# Minibinder variants against non-specific lipid-transfer protein 1

The target was non-specific lipid-transfer protein 1 from Prunus domestica.

Target sequence: ITCGQVSSNLAPCINYVKGGGAVPPACCNGIRNVNNLARTTADRRAACNCLKQLSGSIPGVNPNNAAALPGKCGVNVPYKISASTNCATVK

Starting binder sequence: MEELIKAMEDSFEKLAYFDPFQAKMGLNALREIRESGAKEITKEVIDEALSKYGEDKEDVQQVFYNALA

Computed backbone of the complex, before any changes:
Amino acid sequence: ITCGQVSSNLAPCINYVKGGGAVPPACCNGIRNVNNLARTTADRRAACNCLKQLSGSIPGVNPNNAAALPGKCGVNVPYKISASTNCATVK
Amino acid sequence: MEELIKAMEDSFEKLAYFDPFQAKMGLNALREIRESGAKEITKEVIDEALSKYGEDKEDVQQVFYNALA
């Protein structure tokens, strides 16, 4: 899994994580796809690090909105989407 | 169809935060699809429009596919 794969899938989520509101279906589909691509521990850690890097590129990310995305999309992501997540602990 | 096109345009505009070149590739491909007179945007139409871009197209394809689903 690459950060290009993560960013292309999650770009539709940007407005929601900044300002809330409705989660676009493309965002949920992207989250689901990243989750399906991250099949190994190494993949999941790589995706975690990509999310931290990408969030640093986006001004005004609301951390509560980011953390709420898996639940709102009905996708079981095995770690918390947060800048505070220690990616080395992701299994 | 116009709502789907807008959703795709919005997704590529947001992709430009991370990769302006891929965002431009996606917007150009979408413009070509619109100009082709296609009545429906399908995976086949998308794949044909991106066929000239080689291996760099895969992330752009996924943006289109996520909007279709």
């Amino acid at each position: 899994i690459t950060c290009g794969q993560v960013s292309s899938n999650l770009a539709p989520c940007i407005n929601y994580v900044k300002g809330g509101g409705a989660v676009p279906p493309a965002c949920c589909n992207g989250i689901r796809n990243v989750n399906n691509l991250a099949r190994t521990t190494a993949d999941r850690r790589a995706a975690c690090n990509c999310l931290k890097q990408l969030s640093g590129s986006i001004p005004g990310v609301n951390p509560n909105n980011a953390a709420a995305l898996p639940g709102k999309c009905g996708v079981n992501v095995p770690y918390k989407i947060s800048a505070s997540t220690n990616c080395a602990t992701v299994k | 169809m116009e709502e789907l096109i807008k959703a795709m345009e919005d997704s590529f505009e947001k992709l430009a935060y991370f990769d302006p070149f891929q965002a431009k590739m996606g917007l150009n491909a979408l413009r070509e699809i619109r100009e082709s007179g296609a009545k429906e945007i399908t995976k086949e139409v998308i794949d044909e429009a991106l066929s000239k871009y080689g291996e760099d197209k895969e992330d752009v394809q996924q943006v289109f596919y996520n909007a279709l689903a």

All structures and outcomes described here were predicted by computation, and none was measured.

## Trial 1: F18V

Binder F18, in helix 1, lay against target S7, A11, I14, L54, S57 and I58. Changing it to valine was predicted to be very harmful, and the start remained the running best. The variant had no reliable placement on the target, probably because valine is too short to fill this largely nonpolar patch.

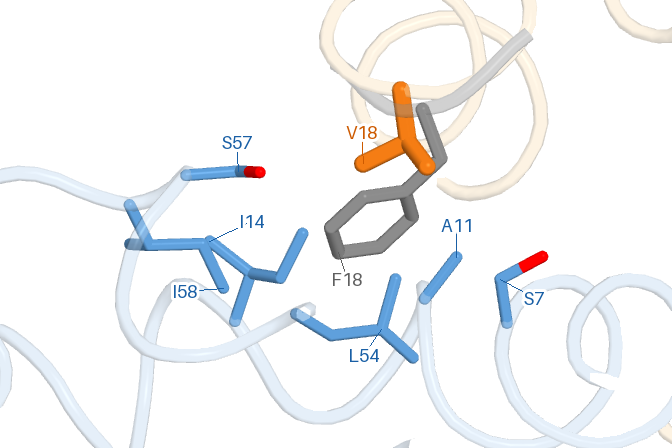
F18V laid onto the earlier pose, with the old side chain gray, the new one orange, and target S7, A11, I14, L54, S57 and I58 blue. Dashes in these pictures mark polar contacts in a single prediction; only those that persist from model to model count as bonds in the text.

## Trial 2: D59Q/N66H

In binder helix 4, D59 rested on target G4 and S8, while N66 hydrogen-bonded to target N9 and met target N29 through packing and a backbone hydrogen bond. The double variant was a much poorer predicted binder than the running best. Its position was uncertain. Either larger side chain may have fitted badly, but their effects could not be separated.

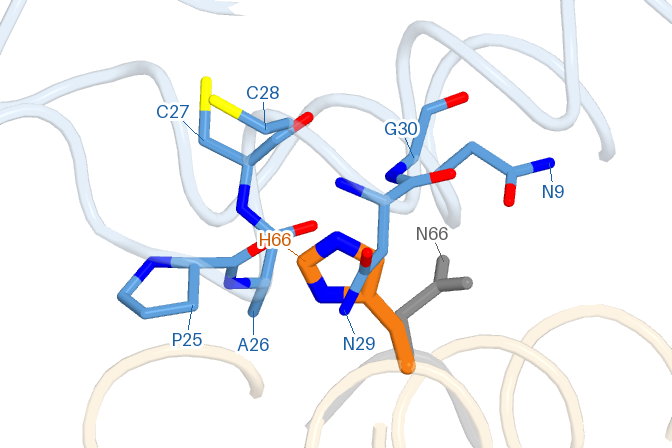
N66H superimposed on the earlier pose, near target N9, A26, N29 and G30.

## Trial 3: D59Y

Tyrosine replaced binder D59, the residue facing target G4 and S8. The calculation strongly disfavored this edit. No dependable complex emerged. Glycine and serine let a neighboring helix approach closely, which may have left too little room for an aromatic ring.

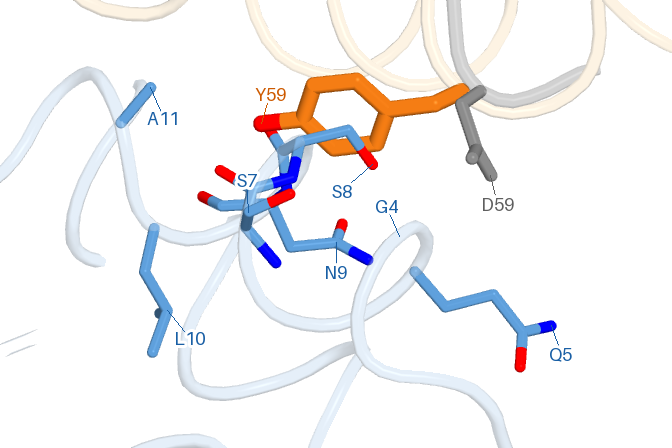
D59Y overlaid on the earlier pose, beside target G4, Q5, S7 and S8.

## Trial 4: A69T

The binder's C-terminal A69, which only grazed target N29, became threonine. The edit was predicted to be harmless but no help, and it was not kept. T69 brushed target P25 and N29, apparently too lightly to matter.

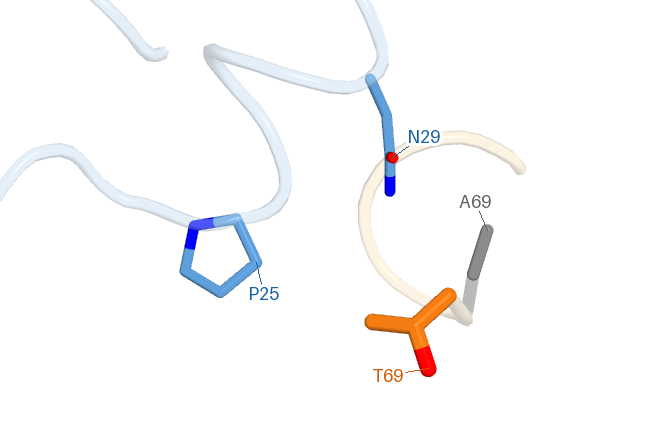
A69T with target P25 and N29.

## Trial 5: Q62D/V63T

In binder helix 4, Q62 had made faint contact with target N9 and N33, and V63 had packed against target S8. With both edited, the modelled interaction got much weaker. The binder could not be placed with confidence. A new charge at 62 or a hydroxyl at 63 could each have been costly to bury.

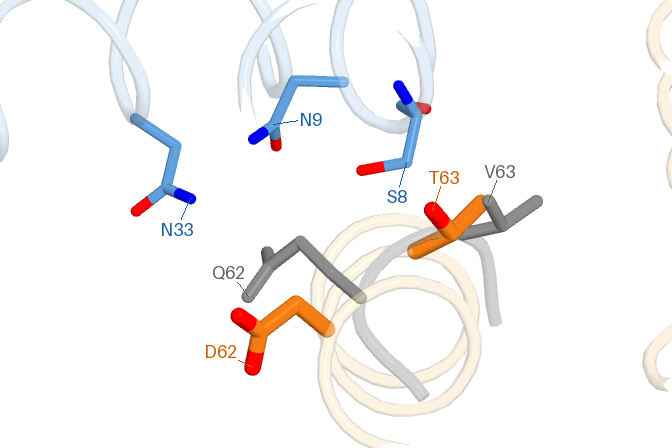
Q62D and V63T laid onto the earlier pose, with target S8, N9 and N33.

## Trial 6: Y17F

This edit removed the hydroxyl from binder Y17, a helix 1 residue leaning on target I14. The variant was a poorer predicted binder. Its contacts were too uncertain to interpret, but since the ring was preserved, the result suggested a role for the hydroxyl.

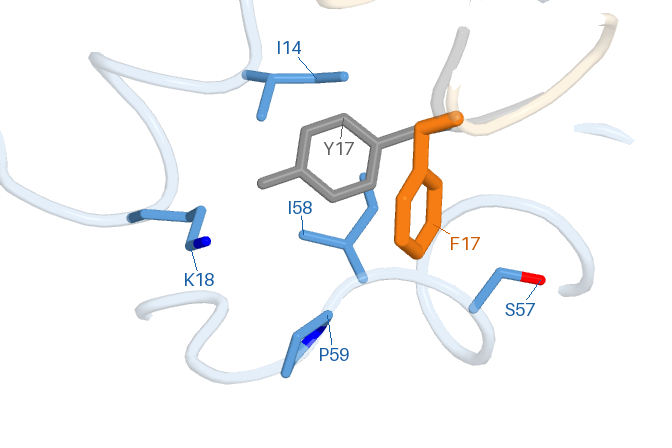
Y17F among target I14, K18, S57, I58 and P59.

## Trial 7: F18Y

A hydroxyl was added to binder F18, whose ring sat in the patch around target I14, L54 and I58. The edit was heavily disfavored by the calculation, and no trustworthy arrangement was found. Together with F18V, this implied that the patch needed a side chain both large and nonpolar.

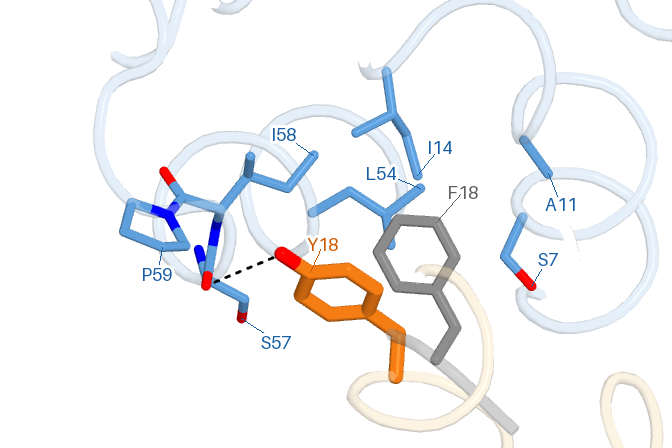
F18Y facing target S7, A11, I14, L54, S57 and I58.

## Trial 8: K14N/A69Q

Binder K14, in helix 1, lay across target A11 and I14, while terminal A69 skimmed target N29. The pair of edits was predicted to be helpful, and this variant became the running best.

N14 stayed against target I14 and hydrogen-bonded to target N15, whereas Q69 still only skimmed target N29. Binder S11, L15 and Y17 gained contacts with target P12, S7 and P59, respectively, and F18 lost target A11. The shorter amide may have reseated helix 1, although neither edit was tested alone.

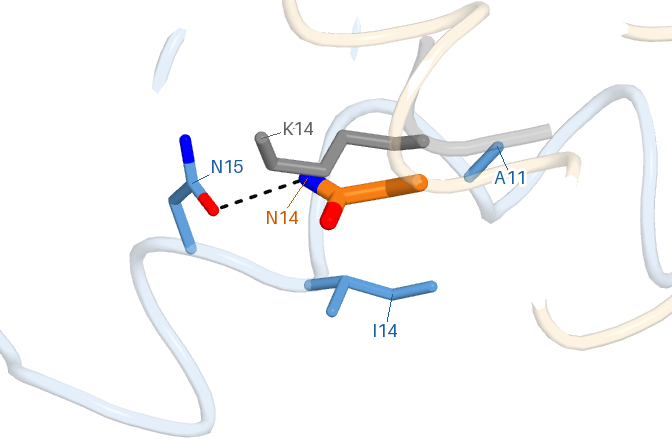
K14N with target A11, I14 and N15.

## Trial 9: A67H

Histidine replaced binder A67, a helix 4 residue that scarcely reached target A26. The modelled interaction got stronger, and the edit was carried forward alongside K14N/A69Q. H67 packed against target A26, so its ring plausibly closed a gap left by alanine.

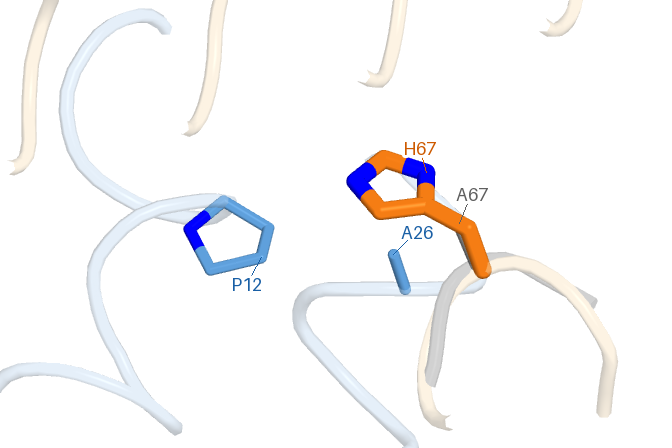
A67H with target P12 and A26.

## Trial 10: Y17F/D59T

In the running best, binder Y17 contacted target I14 and P59 and hydrogen-bonded to target K18, while D59 met target G4 and S8. Editing both gave a far poorer predicted binder.

F17 retained only target P59, T59 retained only target S8, and binder L15 lost target A11. The missing hydrogen bond was consistent with the earlier cost of Y17F alone, though D59T may have added to the damage.

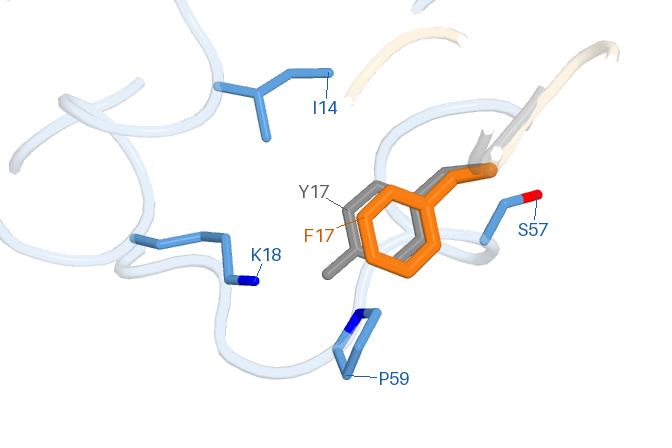
Y17F beside target I14, K18, S57 and P59.

## Trial 11: Q69R

The binder's terminal Q69, in marginal contact with target N29, was changed to arginine. The calculation disfavored the edit, so glutamine stayed. R69 touched target N29 just as lightly, and the contacts did not explain the difference.

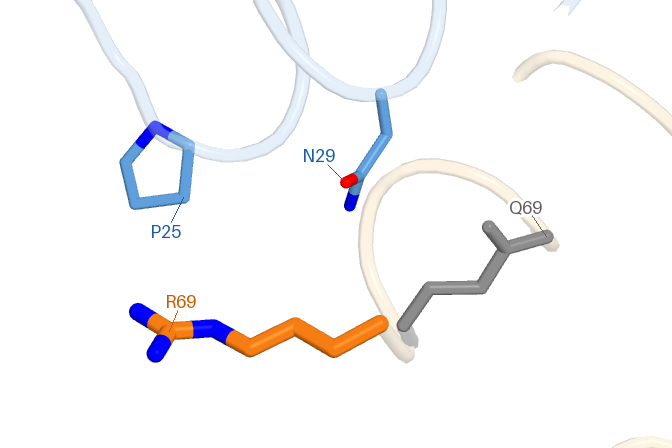
Q69R near target P25 and N29.

## Trial 12: Y17I/Q62L

Aliphatic side chains replaced binder Y17, which engaged target I14, K18 and P59, and Q62, which grazed target N9 and N33. Together the edits were predicted to be harmful.

I17 lay against target I14 and S57, giving up target P59 and the bond to target K18. L62 reached target Q5, and binder D59 traded its packing against target S8 for a backbone hydrogen bond. The new contacts perhaps failed to offset the loss of tyrosine, but neither edit was isolated.

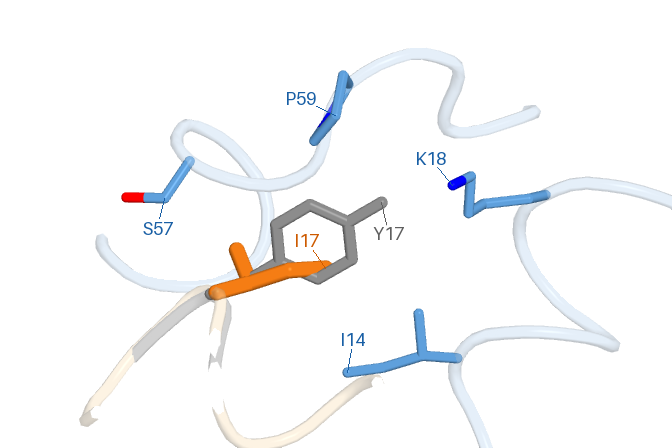
Y17I with target I14, K18, S57 and P59.

## Trial 13: F18Y/Q69N

Before these edits, binder F18 nestled among target S7, I14, L54, S57 and I58, and Q69 brushed target N29. The modelled interaction became much weaker than that of the running best.

Y18 held only target S7 and L54, while N69 remained peripheral. Binder S11 and H67 picked up target A11 and P12, respectively. Since F18Y alone had been very damaging, the hydroxyl was the likelier cause.

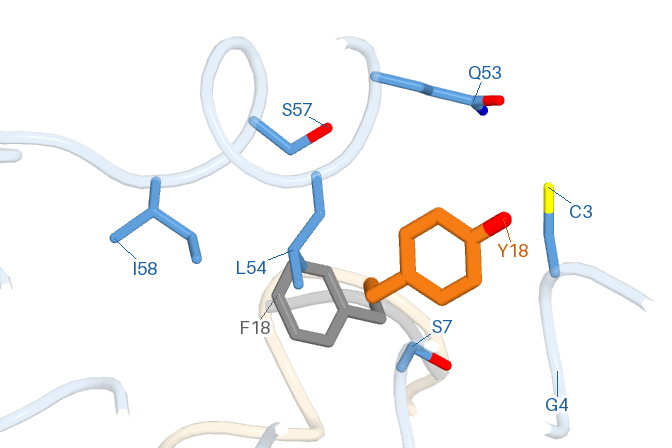
F18Y near target S7, Q53, L54, S57 and I58.

## Trial 14: Y17V/Q69H

Valine replaced binder Y17, the partner of target I14, K18 and P59, and histidine replaced Q69, loosely adjacent to target N29. The result was a poorer predicted binder.

V17 hardly reached target S57, H69 settled on target P25, and binder L15 lost target A11. Losing the tyrosine's reach and hydrogen bond would fit the other results at 17, although a contribution from Q69H could not be excluded.

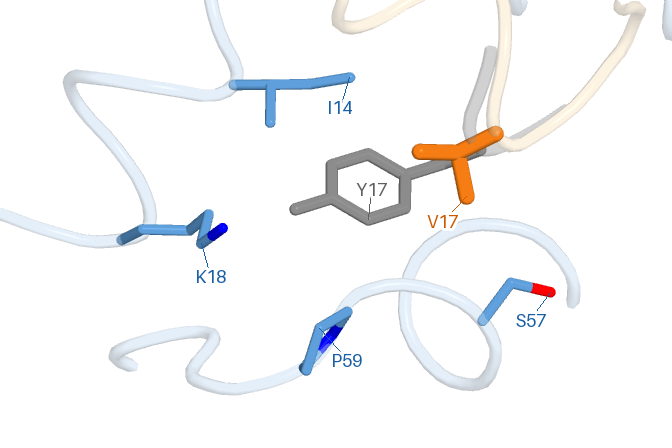
Y17V with target I14, K18, S57 and P59.

## Trial 15: N66T

Binder N66, in helix 4, hydrogen-bonded to target N9 and made both packing contact and a backbone hydrogen bond with target N29. Threonine here was favored by the calculation and entered the running best.

T66 kept the backbone bond and packed against target N9, while binder Q62 now both contacted and hydrogen-bonded to that same asparagine. Binder S11 also gained target A11. The compact threonine may have let Q62 take over the polar role.

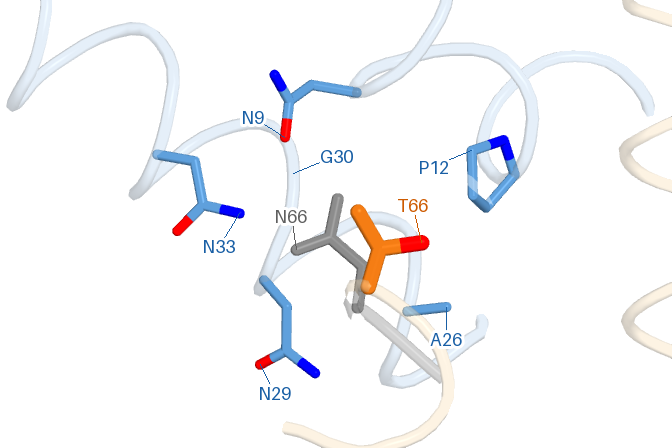
N66T among target N9, P12, A26, N29, G30 and N33.

## Trial 16: A7E/T66N

Binder A7, in helix 1, had no consistent target contact, while T66 engaged target N9 and N29. With glutamate at 7 and asparagine restored at 66, the modelled interaction got weaker, and neither edit was kept.

E7 found no steady partner. N66 hydrogen-bonded to target N9 and N33, lay against target A26 and N29, and kept the backbone bond. However, binder Q62 lost its bond to target N9, S11 lost target A11, and D59 lost target G4. Given the preceding trial, the reversion was probably responsible, with local gains coming at the expense of other residues.

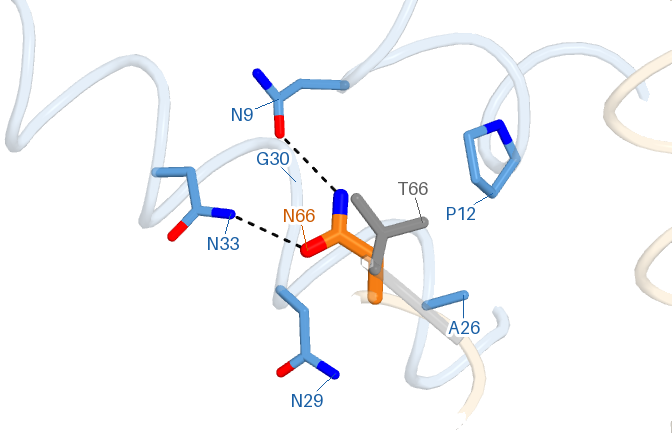
T66N with target N9, A26, N29 and N33.

## Final design: K14N/N66T/A67H/A69Q

The overall best was the variant from trial 15, a far better predicted binder than the start, with a confidently modelled interface.

Final binder sequence: MEELIKAMEDSFENLAYFDPFQAKMGLNALREIRESGAKEITKEVIDEALSKYGEDKEDVQQVFYTHLQ

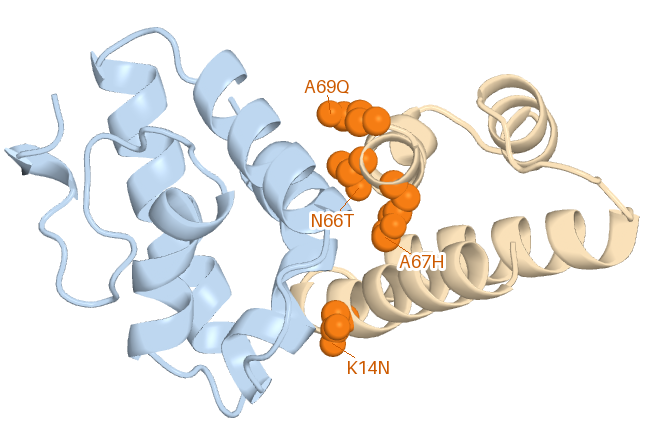
The whole final complex, with the target pale blue, the binder pale orange, and the side chains changed by K14N/N66T/A67H/A69Q as orange spheres.

## What the predictions favored

Binder helices 1 and 4 carried the interface. On helix 1, the predictions favored phenylalanine at 18, a large nonpolar ring against target I14, L54 and I58. At 17 they favored tyrosine, which could cover target I14 and P59 while bonding to target K18. A short amide at 14 reached target N15, although its benefit was seen only together with A69Q. Binder S11 and L15 added packing around target A11.

On helix 4, the preferred arrangement placed compact D59 and V63 against target S8, with glutamine at 62 and threonine at 66 sharing target N9. Histidine at 67 supplied the bulk to reach target A26. Terminal Q69 lay against target N29 and hydrogen-bonded to target N33 in the final model, though its earlier contacts had been marginal.

The predictions argued against shrinking binder F18 or giving it a hydroxyl, replacing Y17, and placing a bulky ring at 59 or arginine at 69. D59Q/N66H and Q62D/V63T were also best avoided, although those edits were assessed only in pairs.